Editing a minibinder against a flavin reductase-like protein

The starting design is a 64-residue helical minibinder set against a flavin reductase-like domain-containing protein from Pseudomonadota. All structures and outcomes here are computed, with no binding measured.

Target: MSRELRNALSCFATGVTVITARHDDQDFGLTCSSFNSVSLDPAIVLWSINRTSTSKSPILESGGYTVSVLAVEHSELAMKFCRDSHDERFNGVAIERAPSGRAIIEGAVAWFDCDLNGVIAAGDHDILLGKVTEFSSQQDSAGLVFERSRFGRVGEVA

Starting binder: GYPKLTAEELKQVLREKGGKAHDFTDEEIDEIVEDFLERTEDEDMPIKEQEDFLILMLVLEYFQ

Predicted complex (target, then binder):
């Protein structure tokens, strides 16, 4: 059952993001494929985090997070924020600072600076609603795609 | 074709490179490896791509 469900879910192509937080003057970050929009007025986004993730406490305690939408050239960086230990994830990574002080991945296609706007328990995950306070985007930057457990890019339909 | 990682080699990749956000049980590791082998049985990919695919399954599909 769950293997077949995961395979089916993986057919849904998404963008790829790095979610960042800053707590006690330390940066935290993780790669995330569950980011989506919720509302334009007020501006609300969401993503979900495993209830056992060690990244959850810094986000909840600091009261917010920043979303960096990754570009196609960020595939190795995306792997780094999946693979590396928390204290190594930012080593060698070019970042900018959002108005909140949280890290933005340099070259991100878009970013959203968010105040935590709700936590909804949903099975083995929590949905983290974020109210967008600042954002930016790049006009000609191509987004990194995740589909069927692989990174890719948007292709044109014939 | 490219060499294929064995089940034991795949488990080792997960233990060494699968991130530190969650302690997976041996049963969870076995399930991920079986899923990988099933999904890739007809694929021909370099070792690095096998490892990346496995890590993405672990982190973005199984854990996240």
């Amino acid at each position: 059952m769950s293997r077949e469900l995961r395979n089916a879910l993986s057919c849904f192509a998404t963008g790829v993001t790095v979610i960042t937080a800053r707590h006690d003057d330390q940066d935290f970050g993780l790669t995330c494929s569950s980011f989506n929009s919720v509302s334009l007025d007020p501006a609300i986004v969401l993503w979900s985090i495993n209830r056992t993730s060690t990244s959850k406490s810094p986000i909840l305690e600091s009261g917010g997070y920043t979303v960096s939408v990754l570009a196609v050239e960020h595939s190795e960086l995306a792997m780094k924020f999946c693979r590396d230990s928390h204290d190594e994830r930012f080593n060698g990574v070019a970042i900018e600072r959002a108005p909140s002080g949280r890290a933005i991945i340099e070259g991100a296609v878009a970013w959203f600076d968010c105040d935590l706007n709700g936590v909804i328990a949903a099975g083995d995950h929590d949905i983290l609603l974020g109210k967008v306070t600042e954002f930016s985007s790049q006009q000609d930057s191509a987004g990194l795609v995740f589909e069927r457990s692989r990174f890719g890019r948007v292709g044109e339909v014939a | 074709g490219y060499p294929k990682l064995t089940a034991e080699e795949l488990k080792q990749v997960l233990r060494e490179k699968g991130g530190k956000a969650h302690d997976f049980t041996d049963e969870e590791i076995d399930e991920i490896v079986e899923d990988f082998l099933e999904r890739t049985e007809d694929e021909d990919m370099p070792i690095k791509e096998q490892e990346d695919f496995l890590i993405l399954m672990l982190v973005l599909e199984y854990f996240q």

The binder's third helix lies across target M79, C82, F146 and F151. Its second helix faces target R3 and N7, and the loop after its first helix runs near target T52 and S85. Each variant edits the best design so far, and edited residues always belong to the binder.

Problem 1. In the binder's loop, K20 rests on target S85, and A21 grazes target T52, S53 and T54. Does K20Y/A21E leave binding unchanged?

Solution. No, predicted binding goes up, and both edits are kept. Y20 lies against target R83, D84 and S85. E21 hydrogen-bonds to target S53, S55 and the T54 backbone, and forms a salt bridge with R89. The loop seems better anchored, though neither edit is tested alone.

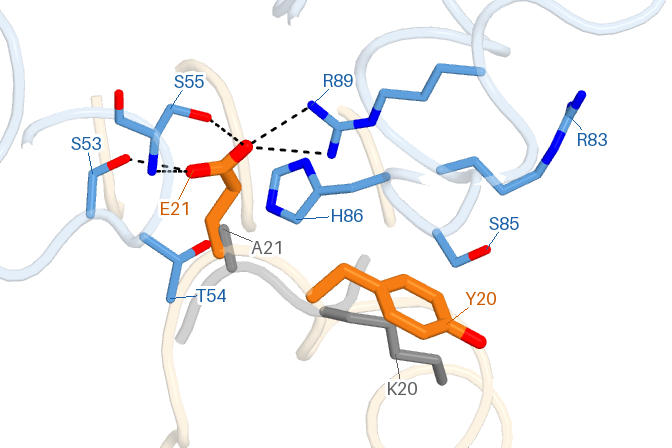
K20Y/A21E near target S53, S55, R83 and R89, with old side chains gray, new ones orange and target residues blue. Each close-up shows one of several predicted models, with close polar atoms joined by dashes; the text follows the consensus of the predictions, so the two can differ.

Problem 2. K17 touches target R83, and L56 sits on target M79, F146 and F151. Suppose someone swaps in K17D/L56M. Would that be an upgrade for binding?

Solution. No, a predicted downgrade. D17 gains a salt bridge with target R83 and M56 keeps leucine's partners, so these contacts do not explain the loss.

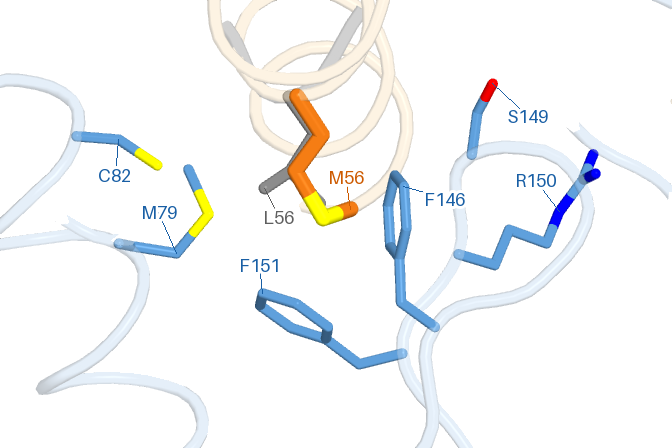
L56M among target M79, F146 and F151.

Problem 3. F53 lies on target S149 and R150, and Y62 hydrogen-bonds to target R6. Should F53R/Y62W go into the affinity-maturation round?

Solution. Optional; predicted binding seems unaffected, and the pair is left out. R53 hydrogen-bonds to the target backbone at R148 and S149 but brings positive charge near R150. W62 touches target R6 without the hydrogen bond. Gains and costs may cancel.

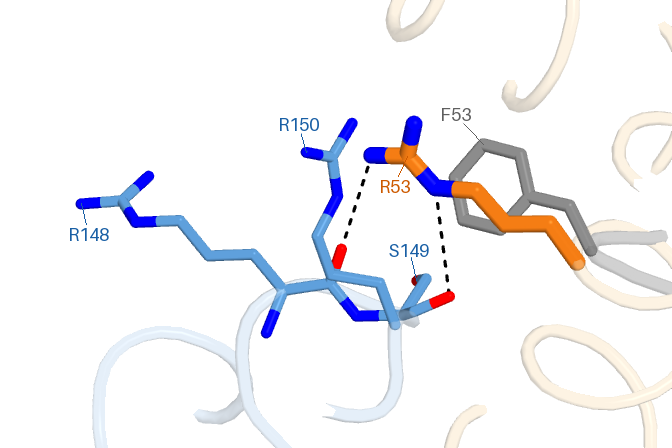
F53R beside target R148, S149 and R150.

Problem 4. Consider I55L, where isoleucine rests against target M79 and R83. Does it raise, lower, or preserve binding?

Solution. It lowers predicted binding. L55 hardly reaches either residue, suggesting that isoleucine's branching fits here better than an equally large leucine.

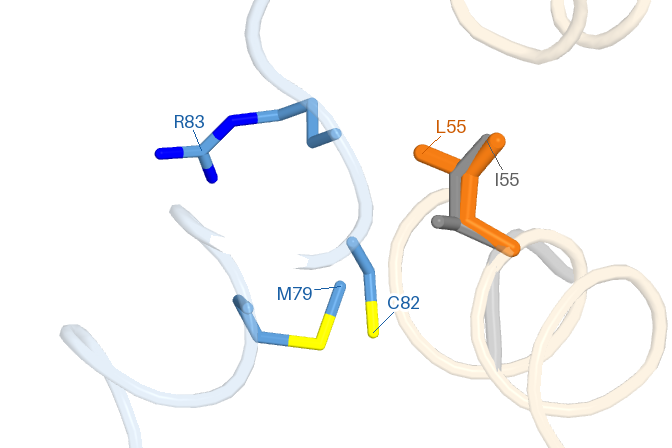
I55L near target M79, C82 and R83.

Problem 5. E38 forms a salt bridge with target R3, and F53 contacts target S149 and R150. Does E38Y/F53R leave binding unchanged?

Solution. Yes, predicted binding is about unchanged, and neither edit is kept. Y38 only brushes target R3 and N7, while R53 again bonds to the target backbone near the like-charged R150. The lost bridge may be dispensable or compensated.

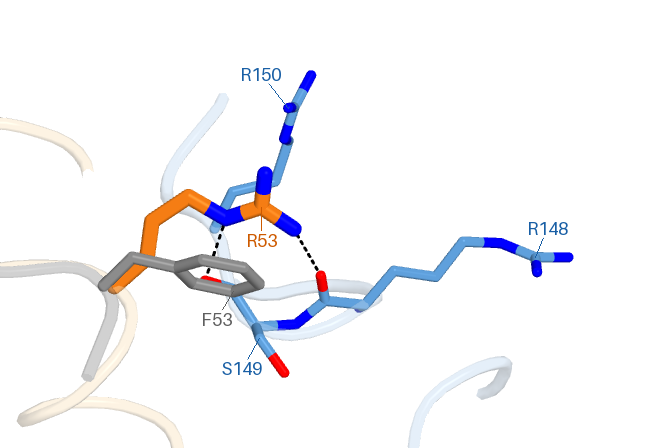
F53R with target R148, S149 and R150.

Problem 6. F63 leans on target N50 and S53, and its backbone hydrogen-bonds to target N50 and H125. Would swapping in F63V be an upgrade?

Solution. No, a downgrade in modelled binding. V63 still touches target N50 but loses that hydrogen bond and the S53 contact. Valine is probably too short to replace the ring.

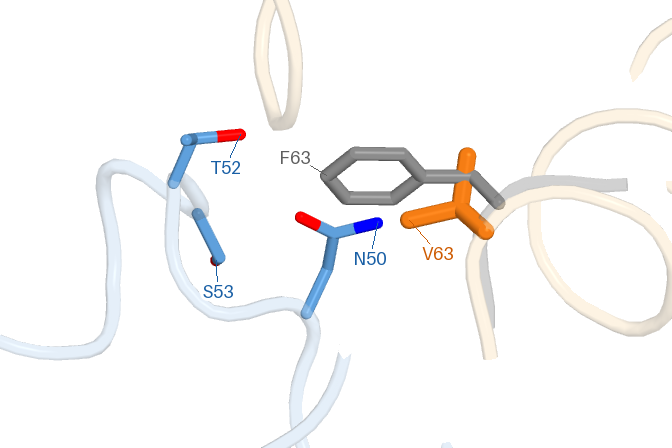
F63V near target N50, T52 and S53.

Problem 7. V59 touches target C82, and Y62 lies against and hydrogen-bonds to target R6. Should V59G/Y62W go into affinity maturation?

Solution. No; it seems to undermine predicted binding. G59 scarcely meets target C82, and W62 keeps only its packing against target R6. Glycine is the likelier cause, since it weakens helices and Y62W is tolerated alongside F53R, but no variant isolates it.

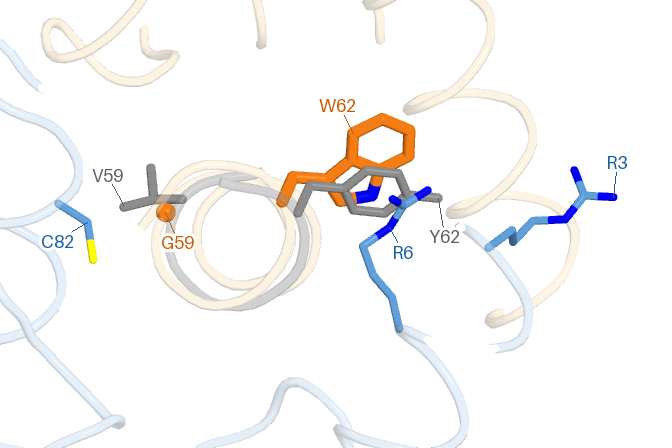
V59G/Y62W with target R3, R6 and C82.

Problem 8. Consider D35Q/L60A, where D35 touches target R3 and L60 nestles against target T31, C82 and F146. Does it raise, lower, or preserve binding?

Solution. It lowers computed binding. Q35 adds a hydrogen bond to target N7, while A60 touches target F146 and S149 but loses T31 and C82. Lost nonpolar packing is a plausible cause, though either edit could contribute.

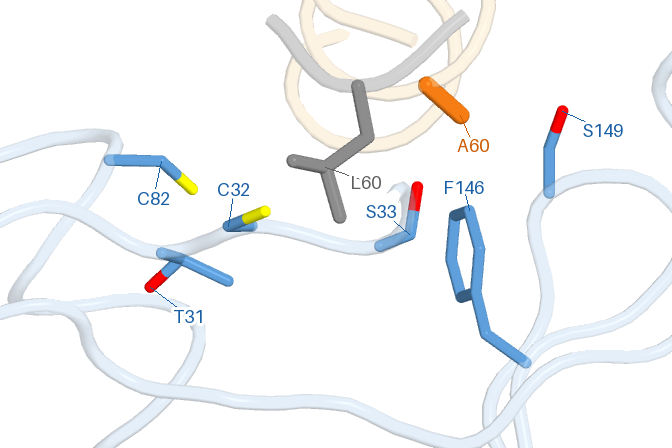
L60A among target T31, C82, F146 and S149.

Problem 9. E34 pairs with the charge of target R3, and F63 rests on target N50 and S53. Does E34T/F63I leave binding unchanged?

Solution. No, predicted binding goes down. T34 gives up the salt bridge, and I63 retains only its backbone bond to target H125. Both losses may matter.

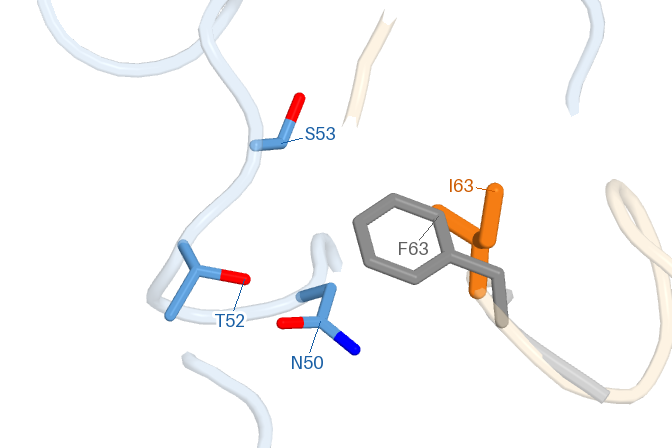
F63I beside target N50, T52 and S53.

Problem 10. L56 contacts target M79, F146 and F151, and Y62 hydrogen-bonds to target R6. Suppose someone swaps in L56W/Y62E. Would that be an upgrade?

Solution. No, a predicted downgrade, although W56 keeps the same partners and E62 forms a salt bridge with target R6. Both variants replacing L56 fare worse, hinting that leucine's shape suits this patch, but each includes another edit.

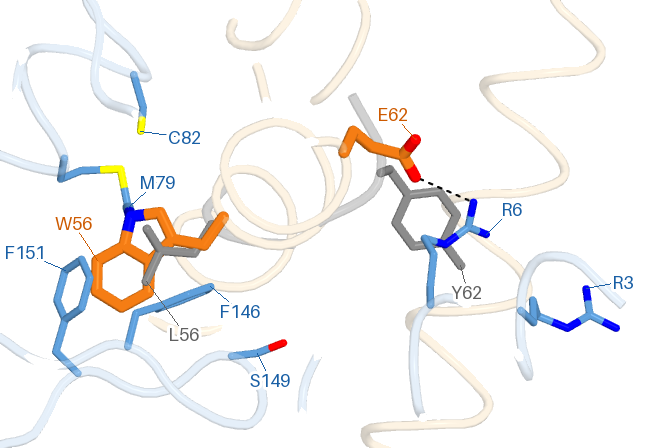
L56W/Y62E with target R6, M79, F146 and F151.

Problem 11. K17, in the first helix, lies against target R83. Should K17H go into affinity maturation?

Solution. Optional; modelled binding seems unaffected, and lysine stays. H17 also touches target R83, so this contact apparently does not require lysine.

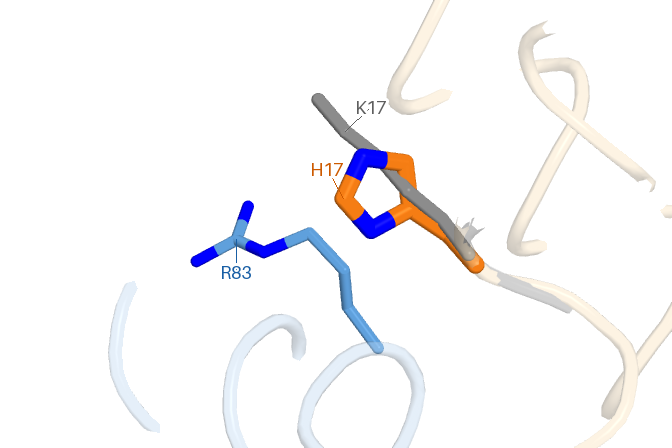
K17H beside target R83.

Problem 12. Consider F63T, which replaces the ring lying on target N50 and S53. Does it raise, lower, or preserve binding?

Solution. It lowers predicted binding. T63 holds only the backbone bond to target H125. Even on this polar surface, a small hydroxyl-bearing side chain seems a poor substitute for the ring.

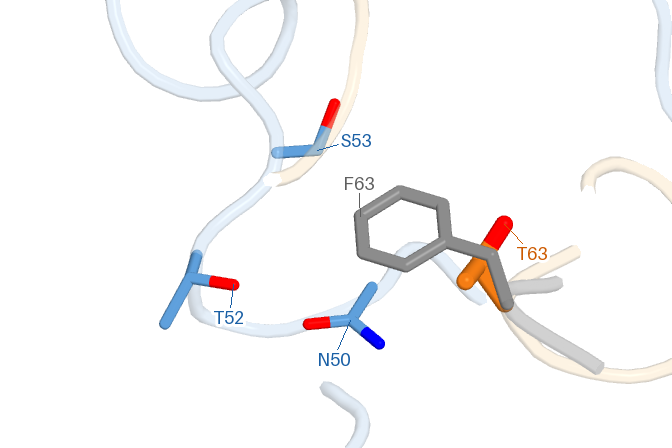
F63T near target N50, T52 and S53.

Problem 13. M45, in a binder loop, just skims target R150. Does M45E leave binding unchanged?

Solution. Yes, predicted binding is essentially unchanged, and methionine stays. E45 makes no lasting target contact, so its charge probably has little to act on.

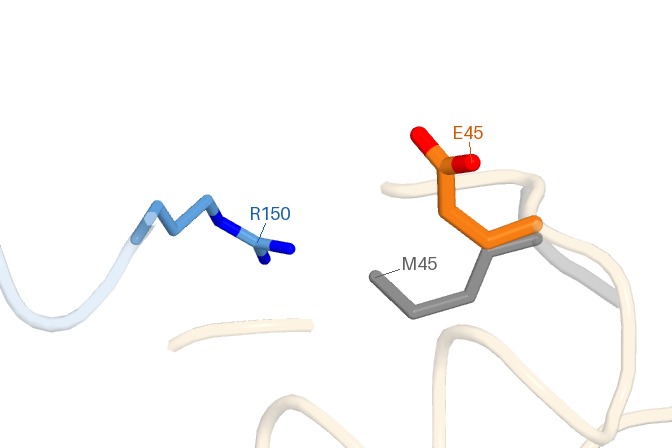
M45E with target R150.

Problem 14. Suppose someone swaps in F63Y, adding a hydroxyl to the ring that contacts target N50 and S53. Would that be an upgrade?

Solution. No, a computed downgrade. Y63 keeps phenylalanine's contacts and adds a hydrogen bond to the backbone of target S53. The contacts leave this unexplained, though stripping water from the hydroxyl may be costly.

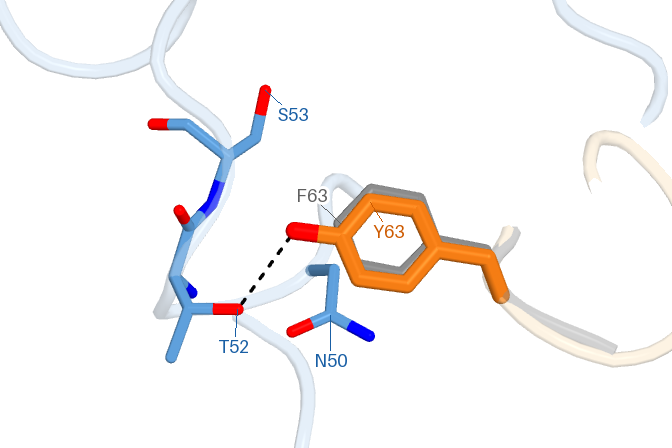
F63Y beside target N50, T52 and S53.

Problem 15. R39, in the second helix, hydrogen-bonds to target N7. Should R39Y go into affinity maturation?

Solution. Yes; it seems to boost predicted binding and is carried forward. Y39 lies against target N7. Target R6 gains salt bridges with binder D35 and E61 and contact with M57, while losing its bonds to binder E31 and Y62. A neutral ring may suit this arginine-rich surface better than another positive charge.

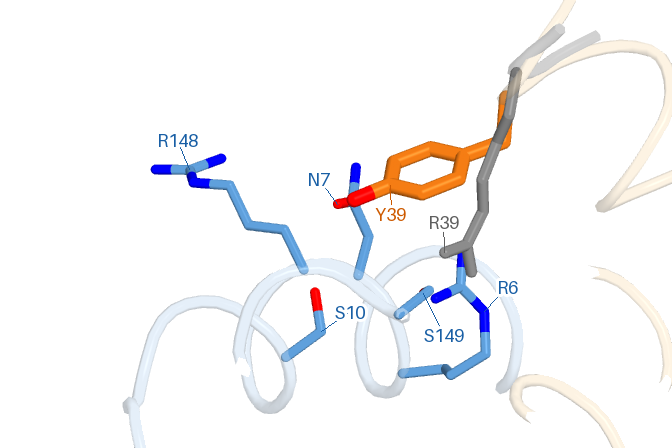
R39Y among target R6, N7, S10 and R148.

Problem 16. Consider F53V, where phenylalanine covers target S149 and R150. Does it raise, lower, or preserve binding?

Solution. It raises predicted binding and is kept. V53 touches only target R150, so no new contact explains the gain. A compact side chain may settle here more easily than phenylalanine or arginine.

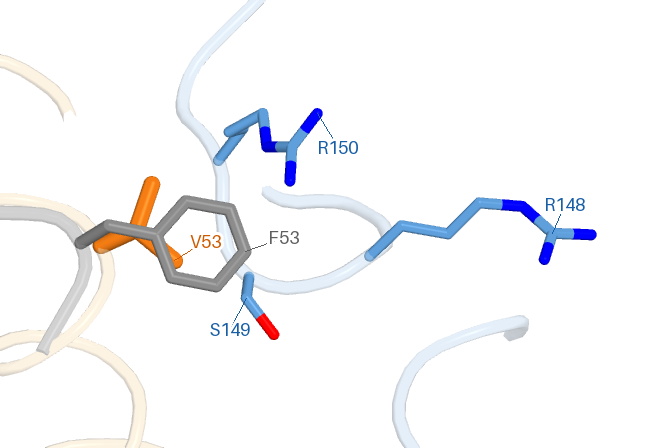
F53V beside target R148, S149 and R150.

Problem 17. In the best design so far, Y39 rests on target N7 and R148 and hydrogen-bonds to target S10. Does Y39R leave binding unchanged?

Solution. No, predicted binding goes down. R39 hydrogen-bonds to target N7, S10 and S149, but binder M57 and E61 lose their hold on target R6. This supports the inference that tyrosine helps partly through its neighbours.

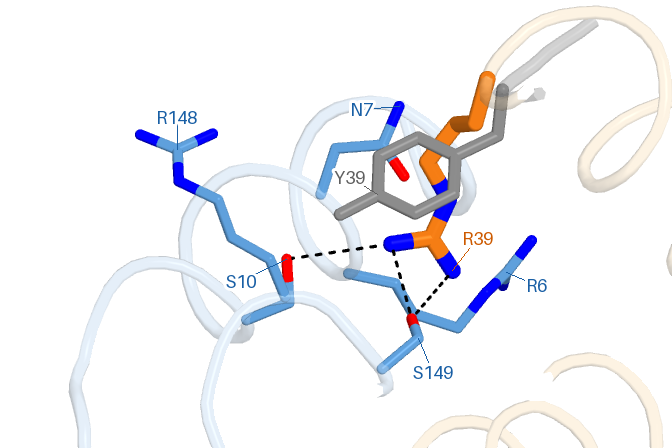
Y39R among target R6, N7, S10 and S149.

The best design overall carries K20Y/A21E/R39Y/F53V. It is predicted to be far better than the start, with a confidently modelled interface.

Final binder: GYPKLTAEELKQVLREKGGYEHDFTDEEIDEIVEDFLEYTEDEDMPIKEQEDVLILMLVLEYFQ

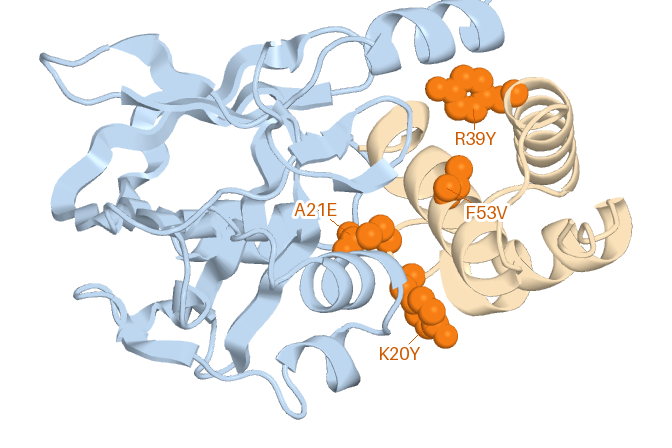
The final complex, with the target pale blue, the binder pale orange and side chains that differ from the start as orange spheres.

Against this target, the predictions favor a closely fitted nonpolar face on the binder's third helix: I55, L56, V59 and L60 over target M79, C82, F146 and F151, and F63 against target N50 and S53. They also prefer a compact valine at binder position 53 and tyrosine over arginine at 39. In the binder's loop, they favor aromatic Y20 together with acidic E21, which reaches target S53, S55 and R89. Other acidic binder residues meet target R3, R6 and R150.

The predictions argue against reshaping or shrinking that nonpolar face, most directly at binder positions 55 and 63, where even conservative single edits fare worse. They also caution against choosing an edit merely for an added hydrogen bond or salt bridge, since several variants gain one and still lose predicted binding.